Engineer: The target is a nucleotidyltransferase family protein from Paenibacillus alginolyticus: MIMPKLIEAKSVKCSTIRSLNQSEISAIHDLYPLIVREFGPIEIILFGSKARGDHTEYSDVDLLIFTSAKDNWTNLSKLSSITFDVNIKYGTGLSCKIANVSQWEDPDYFTLPFPKNVREAAINIVL

The starting nanobody, numbered sequentially, is: QVQLQESGGGLVQPGGSLRLSCAASGTTVSRFAMGWYRQAPGKERELVASINRFGSIYYAESVEGRFTISRDNVKNTLYLQMNSLKPEDTAMYYCRDFKSDSWGQGTQVTVSS

Folding the sequences together gives this model.
Amino acid sequence: MIMPKLIEAKSVKCSTIRSLNQSEISAIHDLYPLIVREFGPIEIILFGSKARGDHTEYSDVDLLIFTSAKDNWTNLSKLSSITFDVNIKYGTGLSCKIANVSQWEDPDYFTLPFPKNVREAAINIVL
Amino acid sequence: QVQLQESGGGLVQPGGSLRLSCAASGTTVSRFAMGWYRQAPGKERELVASINRFGSIYYAESVEGRFTISRDNVKNTLYLQMNSLKPEDTAMYYCRDFKSDSWGQGTQVTVSS
């Protein structure tokens, strides 16, 4: 049986992602150190319409935050607060979700619709 | 079974440089993410620098521009190049593997005139 892995997504430098505007790029650059300071090192995966290329000018930026931190109410609240502050600062619509790295390696989990949809069009953002 | 061994600490004059190494076994330095923490006397441990498997790097504001994190996947070793050292950098420095939540025993860095 092949063990599941973290997302094997194309790695793209944030500033070169064509579906992101300059405010969104700047917001992600500010977001990254704030999250790392709170949760330790992370991986940021772009998914959804901006990863697929079928977005509109009103589309959110869907971000999955891979972390060793637990997916609990405290950490979700901290992530939401950080994301809100960054969105206000840059006038952006970043939408962040936590992905616990152990959960995503679980075969029973990664076959569910959400993890499957993420894997189909994900872009790993390099900062 | 993960083992991390730091080395390269020592006594150095202000303005000097040191290179810390963290040799890893039982994991790879590129499996998920690794980082350097430090703990000064009477203070809490703080994340100084980290690198994820795709090469994205974090530095604490107090060290940005002076410290450089890197890794060598062949030697399975994490590095911290510390330049322009200040007395405030005096601390025990620890390597951490975030996938296994493993720590080394630490290496002392002392910056003193």
């Amino acid at each position: 049986m092949i063990m599941p892995k973290l997302i094997e997504a194309k790695s793209v430098k944030c500033s070169t992602i064509r579906s992101l505007n300059q405010s969104e790029i700047s917001a992600i650059h500010d977001l990254y150190p704030l999250i790392v300071r709170e949760f330790g090192p992370i991986e940021i995966i772009l998914f959804g319409s901006k990863a697929r290329g079928d977005h509109t000018e009103y589309s959110d930026v869907d971000l999955l935050i891979f972390t060793s931190a637990k997916d609990n109410w405290t950490n979700l609240s901290k992530l939401s607060s950080i994301t809100f502050d960054v969105n206000i600062k840059y006038g952006t619509g970043l939408s962040c979700k936590i992905a616990n790295v152990s959960q995503w390696e679980d075969p029973d989990y990664f076959t569910l619709p959400f993890p499957k949809n993420v894997r189909e069009a994900a872009i790993n953002i390099v900062l | 079974q993960v083992q991390l061994q730091e080395s390269g600490g020592g006594l150095v004059q202000p303005g000097g440089s040191l290179r810390l190494s963290c040799a890893a076994s039982g994991t790879t330095v590129s499996r998920f993410a690794m980082g350097w923490y430090r703990q000064a006397p009477g203070k809490e441990r703080e994340l100084v620098a980290s690198i994820n498997r795709f090469g994205s790097i974090y530095y604490a504001e107090s060290v940005e521009g002076r410290f450089t994190i890197s890794r060598d996947n062949v030697k399975n070793t994490l590095y911290l190049q510390m330049n322009s050292l200040k007395p405030e950098d005096t601390a025990m420095y620890y390597c951490r593997d975030f996938k296994s939540d493993s720590w080394g025993q630490g290496t002392q860095v002392t910056v003193s005139s």

Analyst: All structures and binding outcomes here are computed estimates, and none has been measured.

Engineer: True or false: Phe54Leu costs the binder some binding.

Analyst: False, it is predicted to gain. In CDR2, phenylalanine lies against the target's Glu43 and Asn124, while leucine keeps only Asn124. The binder's Arg53 also loses its hydrogen bond to the target's Ile7 backbone. These losses don't explain the gain, but Leu54 enters the template, the best design so far.

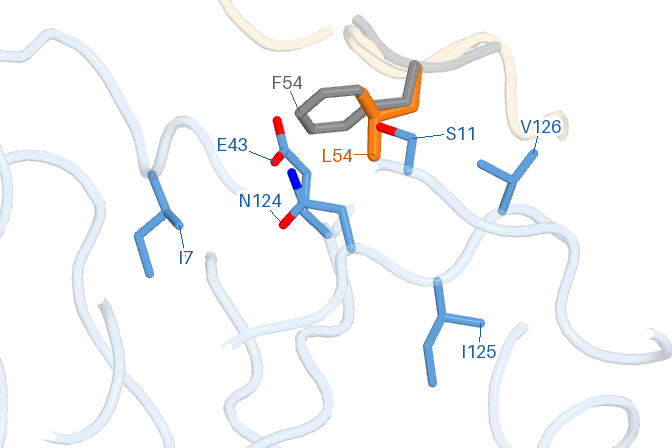
Phe54Leu, old side chain gray and new orange, with the target's Glu43 and Asn124 in blue. In every panel, a dashed line is a polar contact in that particular model; the text follows the consensus of the predictions, so the two can differ.

Engineer: Would you expect Ser56Thr to bind less well than the template?

Analyst: No, comparable binding is expected. This CDR2 serine hydrogen-bonds to the target's Tyr32 and Leu127 backbone. Threonine rests against those residues without the bonds, perhaps compensating with its extra methyl. Serine stays.

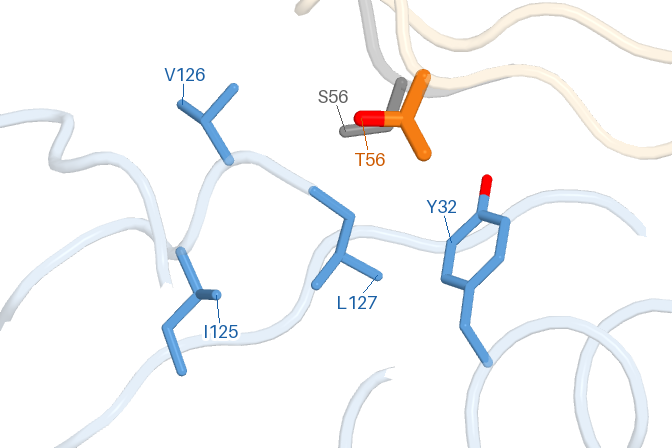
Ser56Thr beside the target's Tyr32 and Leu127.

Engineer: Does Tyr58His strengthen binding?

Analyst: No, predicted binding weakens. This CDR2 tyrosine covers the target's Pro33, Val36 and Arg37. The smaller histidine misses Arg37, and the binder's Ser56 stops packing against the target's Tyr32. New contacts from the binder's Asn52 and Arg53 apparently don't make up for that.

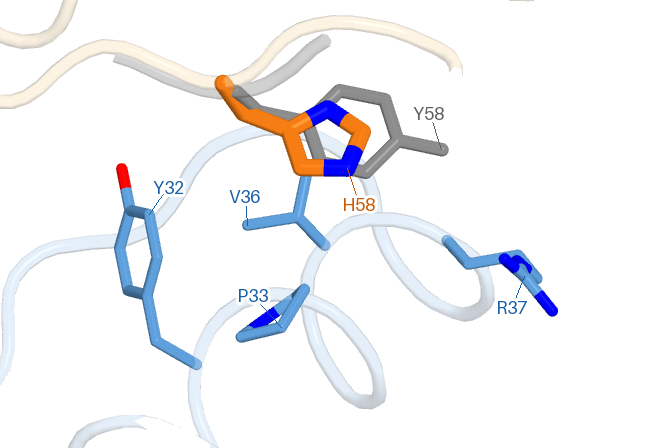
Tyr58His with the target's Pro33, Val36 and Arg37.

Engineer: How does Ile57Arg rank against the template?

Analyst: Level, in predicted binding. Either side chain at this CDR2 position only grazes the target's Tyr32, so the added charge seems to find no partner. Isoleucine stays.

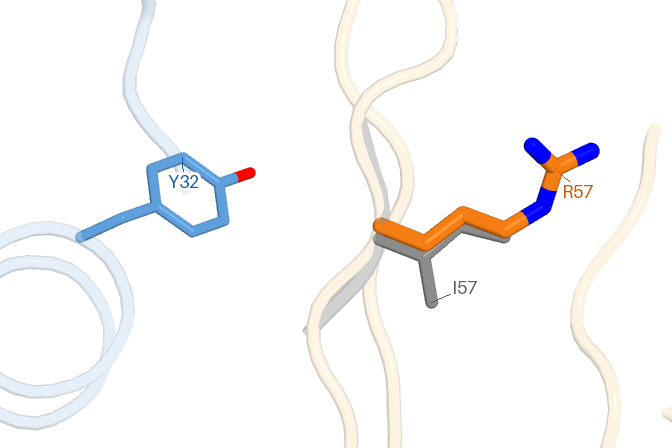
Ile57Arg near the target's Tyr32.

Engineer: After Ser56Tyr, how well does the nanobody bind?

Analyst: Less well, by prediction. Like threonine, tyrosine meets the target's Tyr32 and Leu127 without serine's hydrogen bonds. Since threonine is tolerated, the ring's bulk is the likelier problem.

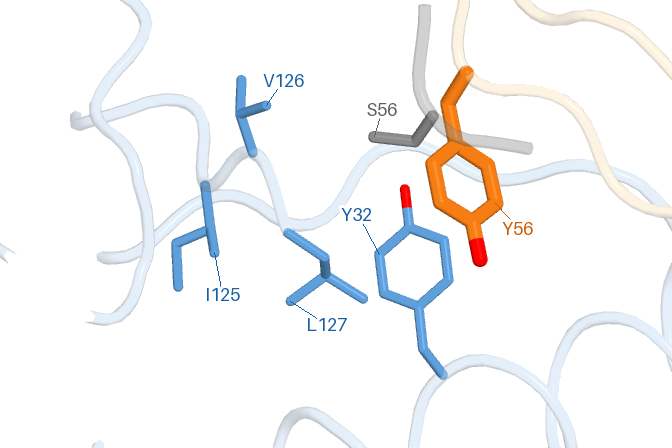
Ser56Tyr against the target's Tyr32 and Leu127.

Engineer: True or false: Tyr58Gly/Phe98Ile costs binding.

Analyst: False, modelled binding improves, and both changes join the template. Glycine gives up the target's Pro33, Val36 and Arg37. In CDR3, Ile98 keeps phenylalanine's contact with the target's Pro41 and adds Thr67 and Val101, which the binder's Phe32 releases. Framework residues Tyr37 and Leu47 now reach the target's Pro41 and Val36, respectively. The binder may settle differently, but neither change can take sole credit.

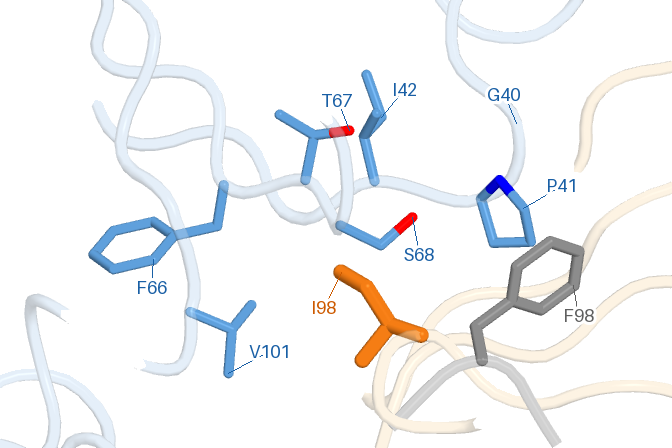
Phe98Ile with the target's Pro41, Thr67 and Val101.

Engineer: Would you anticipate weaker binding from Gly58Asn?

Analyst: Yes, that is the prediction. Glycine merely brushes the target's Tyr32, whereas asparagine presses on Pro33 and Val36. A polar amide may be a poor match for that nonpolar patch.

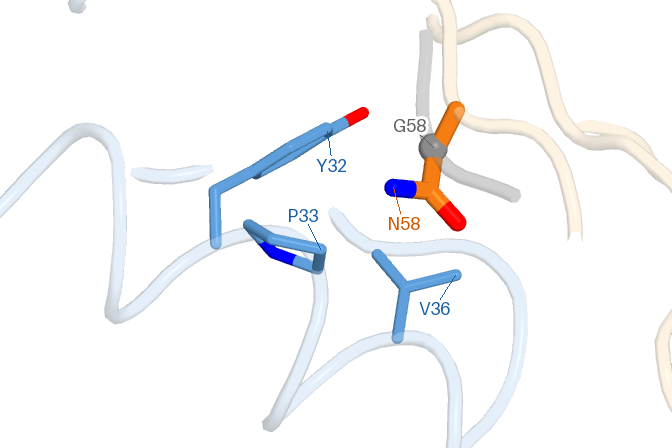
Gly58Asn beside the target's Pro33 and Val36.

Engineer: Does Arg53Tyr strengthen binding?

Analyst: No, predicted binding falls sharply, with no reliable complex. In CDR2, arginine forms a salt bridge with the target's Glu43 and a hydrogen bond with Asn124. A neutral ring cannot replace that charge pairing, which may anchor the loop.

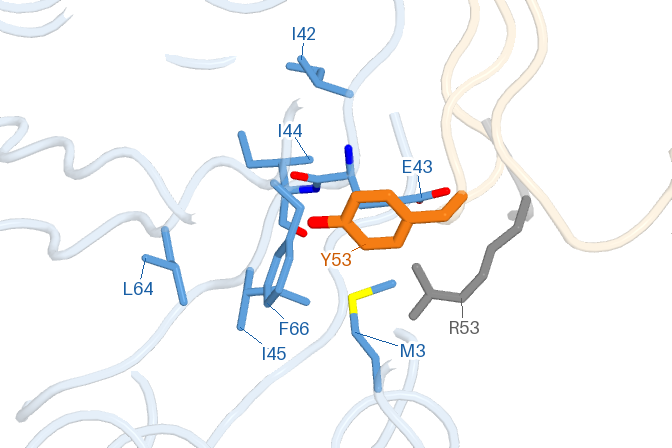
Arg53Tyr laid onto the template's pose, near the target's Ile42 and Glu43.

Engineer: Where does Ala33Val rank?

Analyst: Far below the template in predicted binding, with no trustworthy pose. This CDR1 alanine nestles against the target's Pro41 and Ile42, and its backbone hydrogen-bonds to Glu43. There is probably no room for a branched side chain.

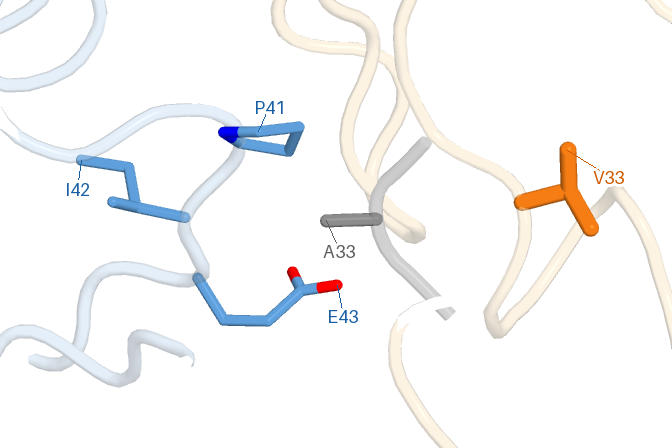
Ala33Val superimposed on the template's pose, by the target's Pro41, Ile42 and Glu43.

Engineer: How well does the nanobody bind after Phe32Tyr?

Analyst: Better, by prediction, so the template takes the change. This CDR1 phenylalanine only skims the target's Glu43, and tyrosine adds faint contact with Met1 and Met3. Such light touches don't really explain the gain.

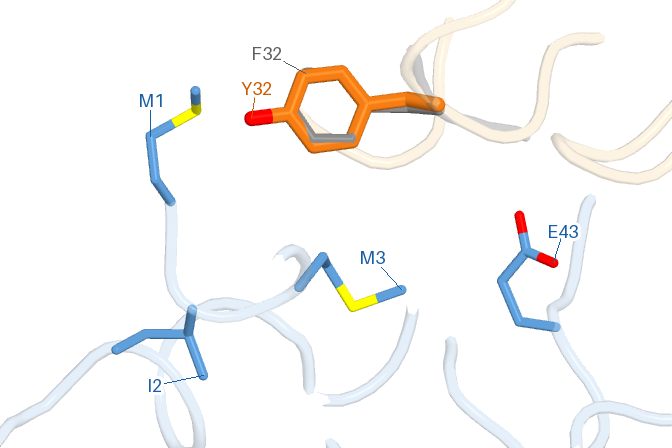
Phe32Tyr near the target's Met1, Met3 and Glu43.

Engineer: True or false: Gly58Asn costs binding on this template.

Analyst: True, a loss is predicted again. Asparagine meets the target's Pro33 and Val36, while the target's Arg37 loses its salt bridge to the binder's Glu64 and its hydrogen bond to the binder's Tyr59 backbone. The binder's Tyr32 gains contacts with the target's Val101 and Glu105, apparently not enough. A side chain at 58 may push this edge of the interface away.

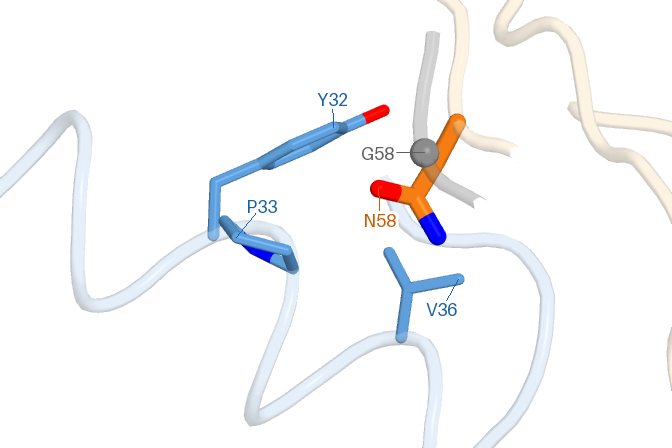
Gly58Asn with the target's Tyr32, Pro33 and Val36.

Engineer: Would you expect the binder's Tyr32His to bind less well?

Analyst: Yes, far less well, and no dependable pose is predicted. Tyrosine only grazes the target's Met1, Met3 and Glu43, so lost contacts hardly account for it. Perhaps a larger, less polar ring supports CDR1's shape.

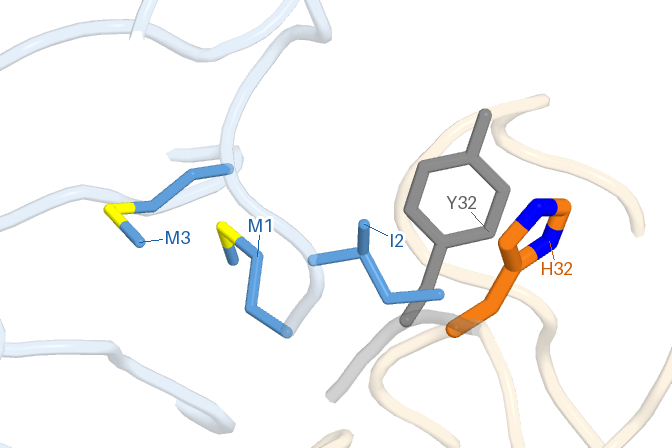
The binder's Tyr32His near the target's Met1 and Met3.

Engineer: Does Asn52Leu/Arg53Ile strengthen binding?

Analyst: No, predicted binding collapses, leaving no credible complex. In CDR2, Asn52 hydrogen-bonds to the target's Tyr32, Glu43 and Ile42 backbone, while Arg53 pairs with Glu43. Hydrocarbon side chains cannot supply these bonds, though the harm from each change is not separable.

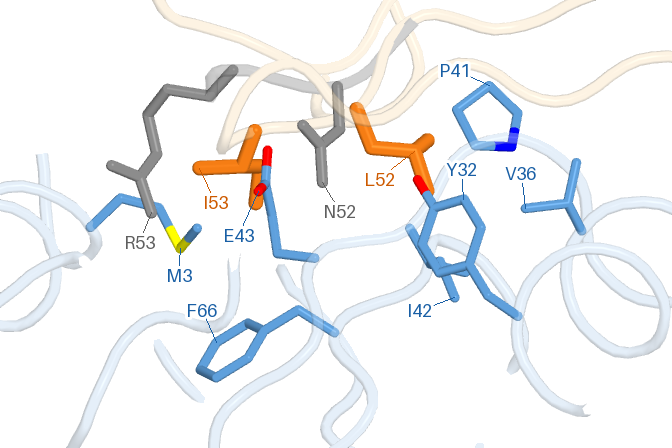
Asn52Leu/Arg53Ile laid onto the template's pose, by the target's Tyr32, Ile42 and Glu43.

Engineer: How does Arg53Met rank?

Analyst: Far below the template in the modelling, without a reliable pose. Methionine is long and flexible and might mimic arginine's contact with the target's Ile7, but not its bonds to Glu43 and Asn124. Arginine's charged tip appears to matter.

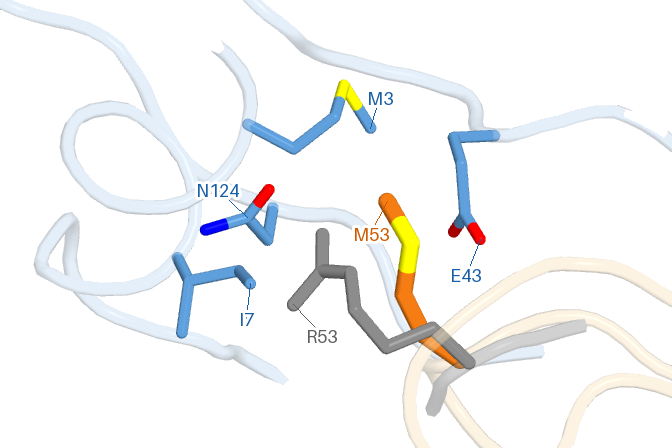
Arg53Met superimposed on the template's pose, with the target's Ile7, Glu43 and Asn124.

Engineer: After Ser56Val, how well does it bind?

Analyst: Much less well, by prediction, and no convincing pose emerges. Serine hydrogen-bonds to the target's Tyr32 and Leu127. Valine is shaped like threonine, which an earlier template tolerates, but has no hydroxyl. That suggests the site prefers something both small and polar.

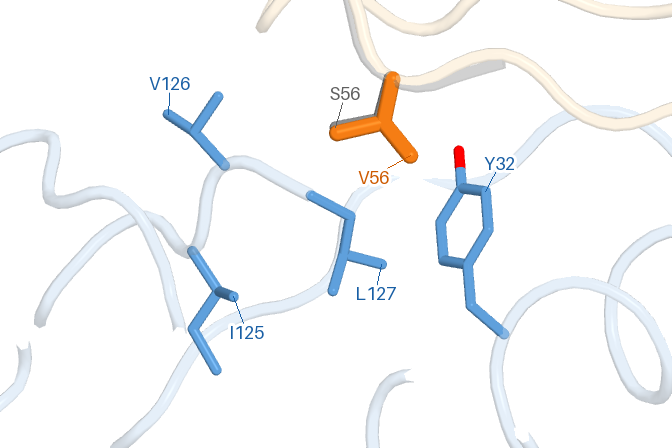
Ser56Val laid onto the template's pose, beside the target's Tyr32 and Leu127.

Engineer: True or false: Tyr32Ile/Ile57Thr costs the binder some binding.

Analyst: True, the predicted loss is large. Ile32 drops the faint contacts with the target's Met1 and Met3, while Thr57, like isoleucine, just brushes the target's Tyr32. Despite gains elsewhere, the binder's Asn52 loses its bond to the target's Ile42 backbone, and its Ser56 stops packing against Leu127. Given the histidine mutant, losing the ring is the likelier cause, though it isn't isolated.

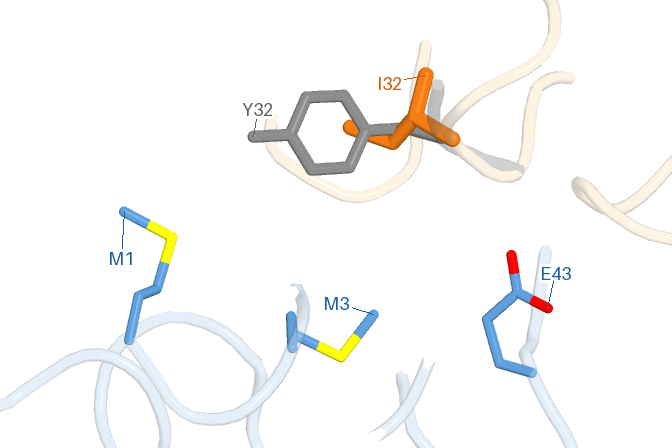
The binder's Tyr32Ile near the target's Met1, Met3 and Glu43.

Engineer: Would you anticipate weaker binding from Ala33Phe/Arg53Lys?

Analyst: Yes, far weaker, with no trustworthy complex predicted. Phenylalanine probably crowds the target's Pro41, where even valine is poorly tolerated. Lysine keeps the charge but may not span the target's Glu43 and Asn124 as arginine does. This pair can't tell us whether lysine alone would serve.

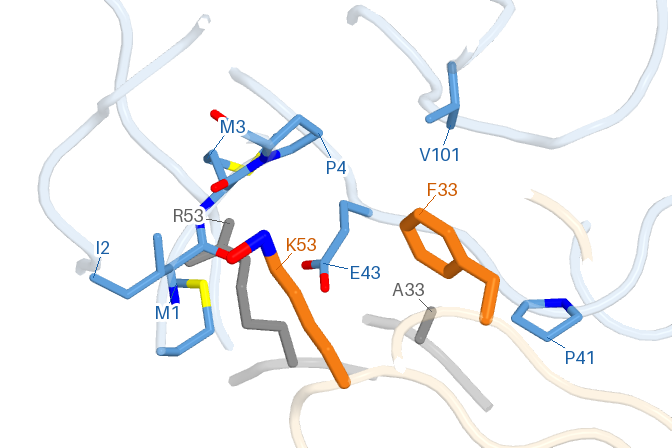
Ala33Phe/Arg53Lys with the target's Met3, Pro41 and Glu43.

Engineer: Does Ile98Ser strengthen binding?

Analyst: No, computed binding drops steeply, and no dependable pose remains. Isoleucine sits against the target's Thr67, Ser68 and Val101. Small, polar serine probably leaves that space unfilled.

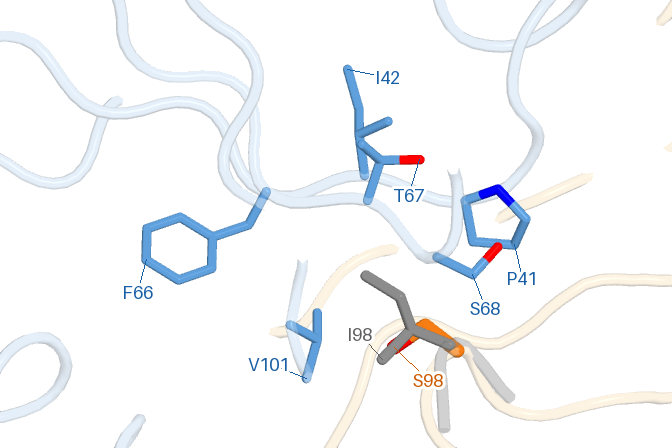
Ile98Ser superimposed on the template's pose, by the target's Thr67, Ser68 and Val101.

Engineer: Which design is best overall?

Analyst: Phe32Tyr/Phe54Leu/Tyr58Gly/Phe98Ile, predicted to bind far better than the start, though its modelled interface is only moderately certain. Its sequence is: QVQLQESGGGLVQPGGSLRLSCAASGTTVSRYAMGWYRQAPGKERELVASINRLGSIGYAESVEGRFTISRDNVKNTLYLQMNSLKPEDTAMYYCRDIKSDSWGQGTQVTVSS

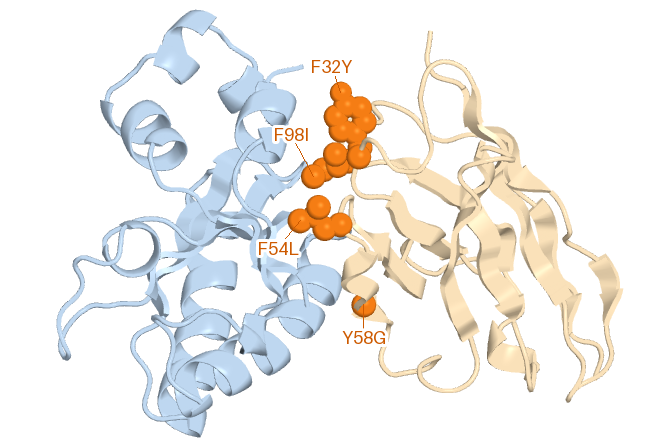
The final complex, target pale blue and binder pale orange, with side chains that differ from the start as orange spheres.

Engineer: What does this target want from a binder?

Analyst: The predictions favor a polar core in CDR2, with Asn52 and Arg53 bonding around the target's Glu43, and a small hydroxyl side chain at 56 beside the target's Tyr32 and Leu127. Around that core, they favor leucine at 54 against the target's Ser11, Asn124 and Val126, alanine at 33 against its Pro41, and tyrosine at binder position 32.

Hydrophobic Ile98, facing the target's Thr67 and Val101, is favored together with Gly58. The binder's Glu64 and Lys99 form salt bridges with the target's Arg37 and Glu105, respectively, though no mutant tests them.

On the binder, the predictions argue against bulk at 33, uncharged replacements at 53, valine or tyrosine at 56, asparagine or histidine at 58, histidine at 32 and serine at 98.